Researcher: The target is a DUF3795 domain-containing protein from Bacillota.

Target sequence: MREDRGMAYCGLACCVCSESDCPGCHARGCEHKDMCGILACCLRKGMDGCYVCDEFPCDEDMLKKRRVRVFNQCLQKSGPAEIMRCLKRNEEAGIRYHHTGQLIGDYDLENDRDIEELLMKGGVHSRG

Starting binder: DNLTEAEQDKLEKEMNALAQELFALMKKSGVSEKMIRKVKRMLKKLFDSKQFEKGMRFIRKEIKKLKAAQ

Predicted complex (target, then binder):
Amino acid sequence: MREDRGMAYCGLACCVCSESDCPGCHARGCEHKDMCGILACCLRKGMDGCYVCDEFPCDEDMLKKRRVRVFNQCLQKSGPAEIMRCLKRNEEAGIRYHHTGQLIGDYDLENDRDIEELLMKGGVHSRG
Amino acid sequence: DNLTEAEQDKLEKEMNALAQELFALMKKSGVSEKMIRKVKRMLKKLFDSKQFEKGMRFIRKEIKKLKAAQ
Repeated sequence: MREDRGMAYCGLACCVCSESDCPGCHARGCEHKDMCGILACCLRKGMDGCYVCDEFPCDEDMLKKRRVRVFNQCLQKSGPAEIMRCLKRNEEAGIRYHHTGQLIGDYDLENDRDIEELLMKGGVHSRG
Repeated sequence: DNLTEAEQDKLEKEMNALAQELFALMKKSGVSEKMIRKVKRMLKKLFDSKQFEKGMRFIRKEIKKLKAAQ
């Protein structure tokens, strides 16, 4: 896990993203700043992410994506430190944010509760 | 814009399936890993912003090009 990447302003889990050369959207050199309305909005309002915004969830298309919506809700409830701890645990257990050769990963489940349970509780089977 | 969650889920599955086909074909055709990552990054942006029609149109066009070059 790349802890220095953290969570994106929009709620994407940059710290577990498979893109090795992406610095994350909090980085000074983000080349996509002008193409991301959420990043611009968060910078203007002085917010660390959409999860602290009183207007969440707004009409931004990224926030309508189920995985992103659920991740932001979990950030609201537990804060980024806890979410990153859960993501680290899950990655070590073999849960993949993106599958090789796909646009989706293990968190791209079809209902909100399943996504939240995977993120917060993992898919742990104890083998003792 | 006016997609239901069920319609969004269906389009996500369709676009992901097409992307899998494209990435496999690019690899088989000897396309560099750097180029495959670049295409994947662009498609992820379209996918995450719900631009499924644009994404799938691009993917179908690229698959056709690669098959024609075989």

Modeller: The structures and effects discussed here are a model's predictions, plausible but not confirmed by measurement.

Researcher: The first mutant is M15→R. In the binder's first helix, M15 rests against target L103. What happens?

Modeller: It is predicted to bind far more weakly, and the model cannot place it reliably on the target. Arginine probably fits poorly because it brings a charge to a greasy contact. The starting binder remains the working design.

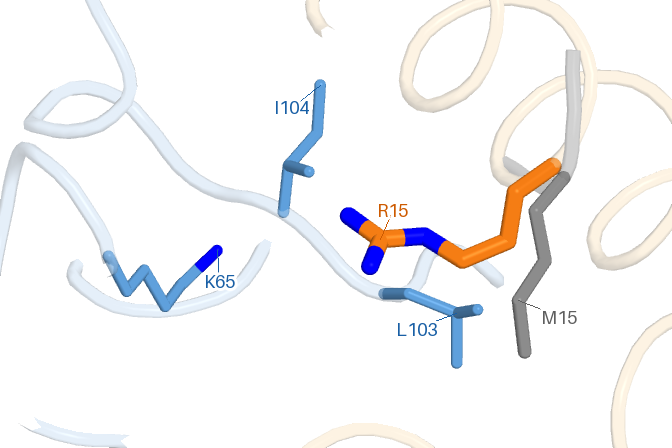
M15→R is overlaid on the earlier pose near target K65, L103 and I104, with the old side chain gray, the new one orange and target residues blue. Dashes in these pictures mark polar contacts in a single prediction; the description keeps to bonds found in a majority of the models.

Researcher: What about N16→Q, K45→G and D48→H together? Binder N16 hydrogen-bonds to target Q102 and the L103 backbone, and touches I104. In the second helix, K45 has no steady partner, while D48 touches target M62 and forms a salt bridge with K65.

Modeller: Predicted binding is much weaker, with no dependable arrangement of the complex. Glutamine may overreach the hydrogen bonds, glycine may loosen the helix, and histidine gives up the negative charge, but their effects cannot be separated.

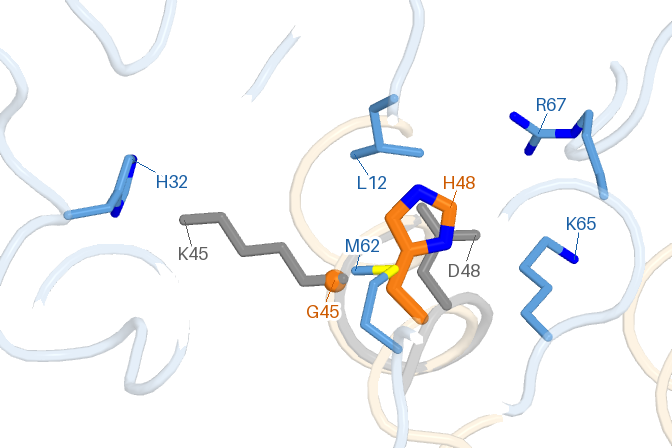
D48→H and K45→G are overlaid on the earlier pose beside target H32, M62, K65 and R67.

Researcher: Binder R41, in the second helix, forms a salt bridge with target E19. How does R41→Q fare?

Modeller: This mutant is expected to bind far more weakly, and its position is uncertain. Losing the charge pair may matter in this particular design, though that does not establish a general need for arginine here.

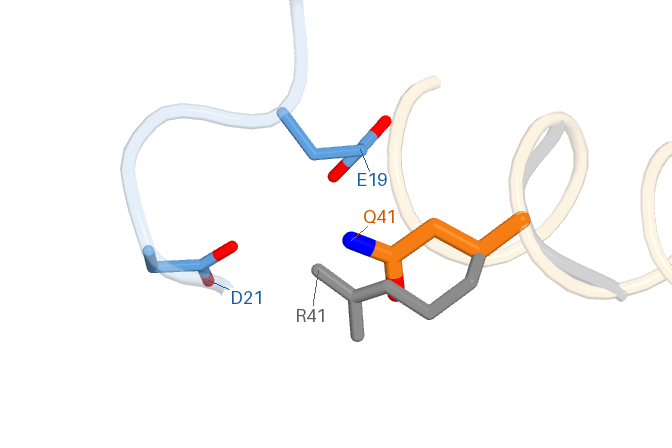
R41→Q is shown on the earlier pose with target E19 and D21.

Researcher: A turn away, binder R37 only grazes target E19. What does R37→E do?

Modeller: The prediction is much weaker binding, again without a trustworthy placement. Reversing the charge likely creates repulsion from the target's acidic E19 and D21, which would not require close contact.

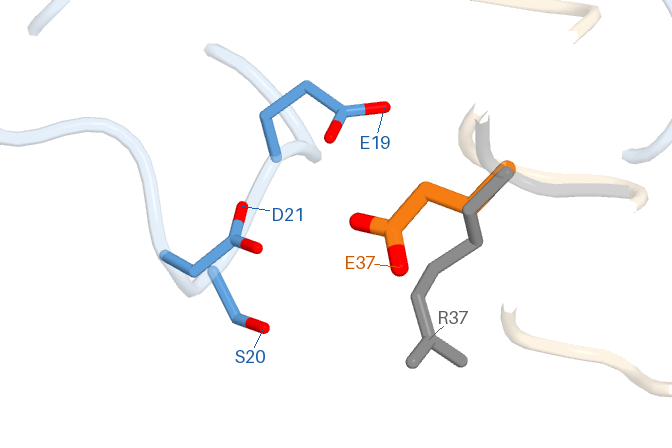
R37→E is shown on the earlier pose with target E19, S20 and D21.

Researcher: And D48→Y, replacing the aspartate that meets target M62 and pairs with K65?

Modeller: That is predicted to bind far more tightly and becomes the working design. The tyrosine lies against target L12, M62, K65 and R67, and hydrogen-bonds to R67. Its broader coverage plausibly outweighs the lost salt bridge. Elsewhere, binder K50 now approaches target D61 and K64, while binder L43 leaves target L103.

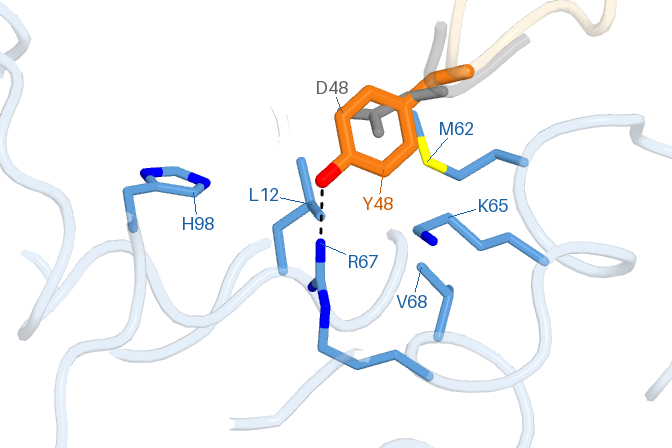
D48→Y is shown among target L12, M62, K65 and R67.

Researcher: What follows from N16→V, where the asparagine hydrogen-bonds to target Q102 and the L103 backbone?

Modeller: Binding is modelled as far weaker, and no reliable complex emerges. Valine's side chain cannot make those hydrogen bonds, and its branching suits helices poorly. Either could explain the loss, so N16 stays.

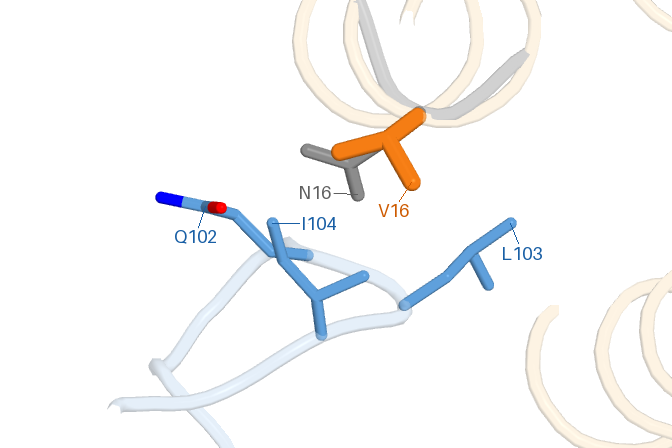
N16→V is overlaid on the earlier pose near target Q102, L103 and I104.

Researcher: Binder K50 sits in a loop, touching target D61 and close to the similarly charged K64. What about K50→L?

Modeller: It is predicted to bind about as tightly, so it is not carried forward. Leucine contacts target D61 and K64, and binder Q8 gains a hydrogen bond to the K64 backbone. Relief from repulsion may be offset by losing a positive charge near D61.

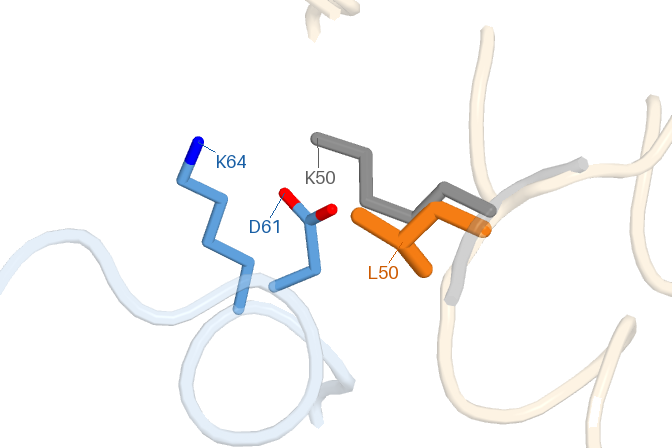
K50→L is shown beside target D61 and K64.

Researcher: Binder K45 has no steady contact with the target. Does K45→F change anything?

Modeller: The mutant is predicted to bind more weakly, so lysine stays. The ring does reach target H32 and M35, but those added contacts do not explain the decline.

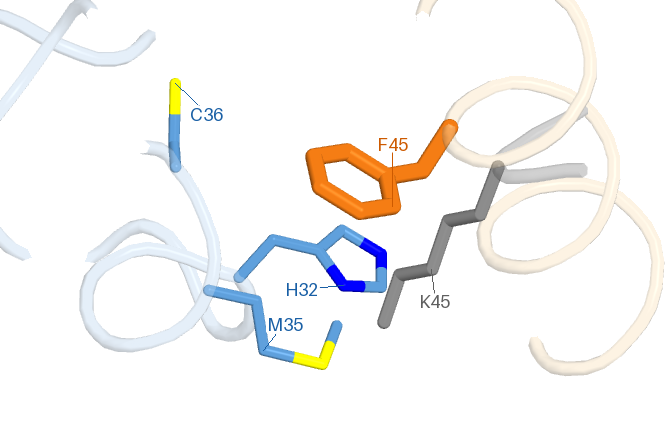
K45→F is shown with target H32, M35 and C36.

Researcher: Binder R41 now forms salt bridges with target E19 and D21. What does R41→L give?

Modeller: Predicted binding is essentially unchanged, and the working design keeps arginine. Leucine only brushes E19, but binder K40 takes up a salt bridge with it and hydrogen-bonds to the backbone of target H99 and T100. That compensation, or support from binder Y48, may be why this substitution is tolerated when glutamine earlier was not.

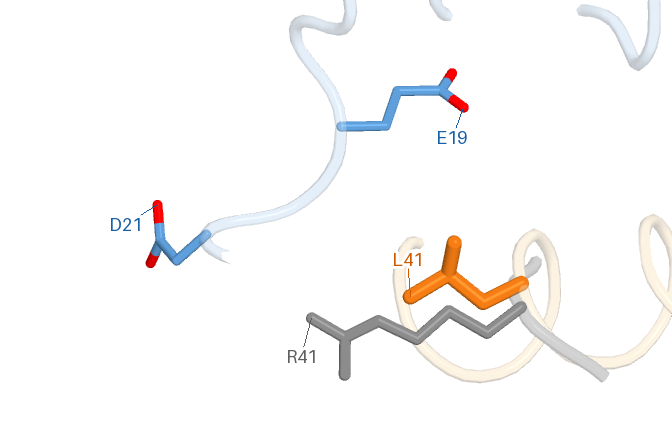
R41→L is shown next to target E19 and D21.

Researcher: Next come D1→N, Y48→D and K50→L together. At the binder's tip, D1 forms a salt bridge with target K64. Y48 covers target L12, M62, K65 and R67, and K50 lies by target D61 and K64.

Modeller: The combination is predicted to bind more tightly and becomes the working design. N1 hydrogen-bonds to target D61 and, through its own backbone, to K64. D48 touches target M62 and forms salt bridges with K65 and R67, while L50 leans on K64 and K65. Binder L43 regains target L103, and binder K44 and K45 hydrogen-bond to target S18 and H32 respectively.

Since tyrosine was strongly preferred before and K50→L alone was neutral, the mutations may depend on one another. No mutant isolates D1→N, so it cannot take the credit.

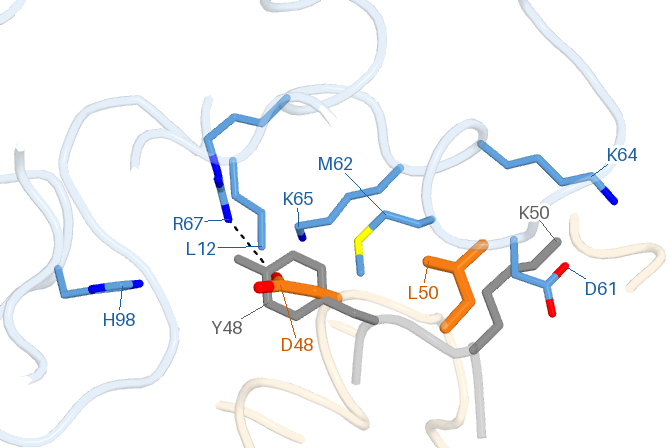
Y48→D and K50→L are shown among target L12, D61, M62, K64, K65 and R67.

Researcher: With binder L50 against target K64 and K65, how does L50→Y do?

Modeller: Weaker binding is predicted, and leucine is retained. Tyrosine touches target D61 and hydrogen-bonds to the backbone of D61 and K65. However, binder N1 loses its hydrogen bond to target K64, as does binder K44 to target S18. The larger ring may gain its contacts by shifting others out of place.

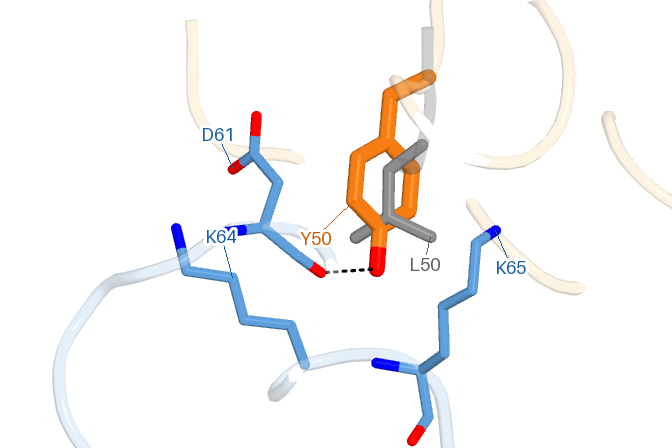
L50→Y is shown beside target D61, K64 and K65.

Researcher: Binder F47, in the second helix, contacts target K65, L103 and I104. What about F47→L?

Modeller: This one is expected to bind more tightly, and it joins the working design. Leucine keeps L103 and I104 but lets go of K65. Binder E12 now reaches target I104, though it also nears the like-charged D108, and binder K44 meets target L103 while losing its hydrogen bond to H98. A smaller hydrophobic side chain may let its neighbours settle closer around this patch.

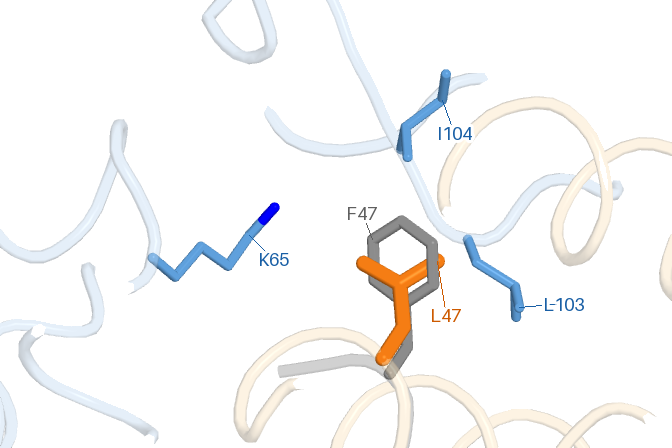
F47→L is shown with target K65, L103 and I104.

Researcher: Consider D9→E, D48→E and L50→N. In the first helix, D9 pairs with target R66 and sits against E110. D48 pairs with target K65 and R67 and touches L12 and M62, while L50 contacts target D61, K64 and K65.

Modeller: Together they are predicted to bind far more weakly, with no credible docking, and none is kept. The longer acids might misalign the salt bridges, and asparagine offers less nonpolar surface than leucine. Which matters most is unresolved.

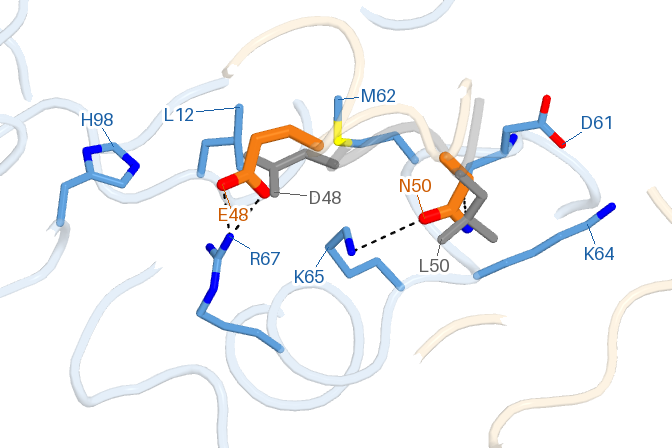
D48→E and L50→N are overlaid on the earlier pose near target D61, M62, K64, K65 and R67.

Researcher: Binder K45 now hydrogen-bonds to target H32. What does K45→F do in this setting?

Modeller: Here it is predicted to bind more tightly, and the working design adopts it. The ring nestles against target H32, M35 and also M62. Salt bridges form from binder R37 to target D21 and from binder R41 to target E31, and binder K44 meets target E19.

The same mutation was unfavorable when the binder carried Y48. Perhaps the smaller D48 leaves the ring room to reach M62, although binder positions 1, 47 and 50 have changed too.

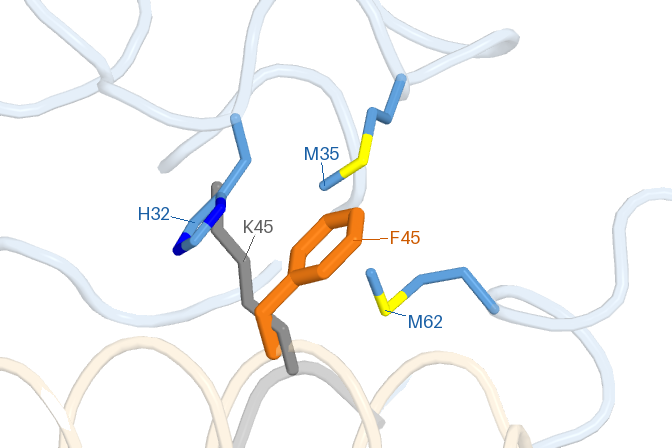
K45→F is shown with target H32, M35 and M62.

Researcher: Binder K44 hydrogen-bonds to target S18 and H98, pairs with E19 and touches L103. How about K44→I?

Modeller: The model predicts little difference in binding, so lysine stays. Isoleucine keeps contact with target E19, H98 and L103 without the polar bonds. Binder K40 picks up the E19 salt bridge and hydrogen-bonds to the backbone of target H99 and Q102, which may compensate, although binder R41 loses its bridge to target D21.

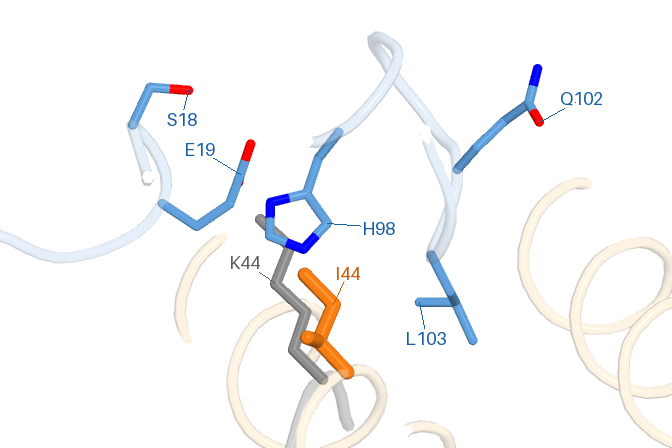
K44→I is shown among target S18, E19, H98, Q102 and L103.

Researcher: In the working design, K40 on the second helix simply rests against target E19. What comes of K40→R?

Modeller: It is expected to bind about equally well and is not adopted. Arginine forms a salt bridge with E19 and touches target G101, while binder F23 loses its contact with G101. The gain and loss may cancel.

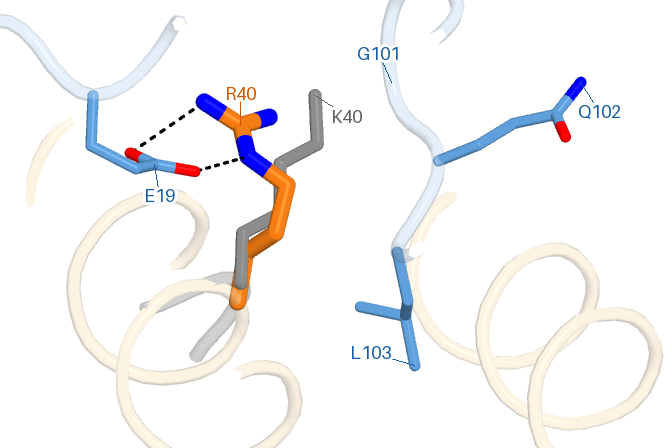
K40→R is shown near target E19, G101, Q102 and L103.

Researcher: Which design is best overall?

Modeller: It is the one carrying D1→N, K45→F, F47→L and K50→L, which is predicted to bind far more tightly than the starting binder.

Final sequence: NNLTEAEQDKLEKEMNALAQELFALMKKSGVSEKMIRKVKRMLKFLLDSLQFEKGMRFIRKEIKKLKAAQ

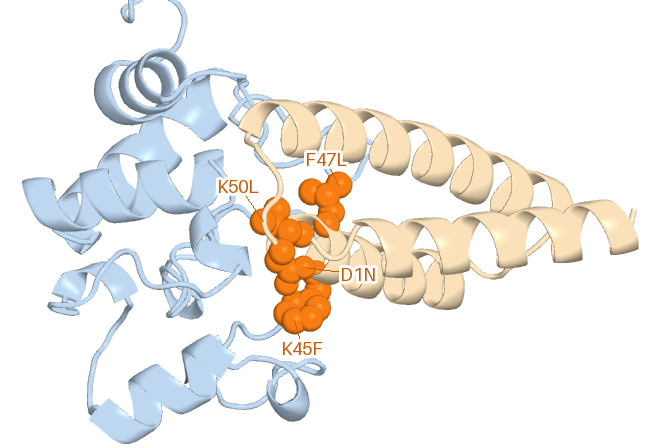
The whole final complex is shown with the target pale blue, the binder pale orange and side chains that differ from the start as orange spheres.

Researcher: What does this target want from a binder?

Modeller: The predictions favor a nonpolar surface around target L103 and I104, supplied by binder M15, A19, F23, L43 and L47, with leucine preferred to phenylalanine at 47. Beside it, they favor asparagine at 16 for hydrogen bonds to target Q102 and the L103 backbone.

They also favor matched charges. Binder E5, D9, E12 and D48 face the target's basic stretch from K65 to R69, while binder R37, R41 and K44 face its acidic E19, D21 and E31. Position 41 or 44 can turn hydrophobic in some settings, apparently when binder K40 takes over the pairing with E19.

Around target M62, the preferences depend on context. Tyrosine at binder position 48 helps on its own, but the best predicted combination has D48 with N1, F45 and L50.

The predictions argue against arginine at binder position 15, valine at 16, an acid at 37, glutamine at 41 and tyrosine at 50. They also caution against judging a side chain by its new contacts alone, since phenylalanine at 45 adds contacts in both settings and helps in only one.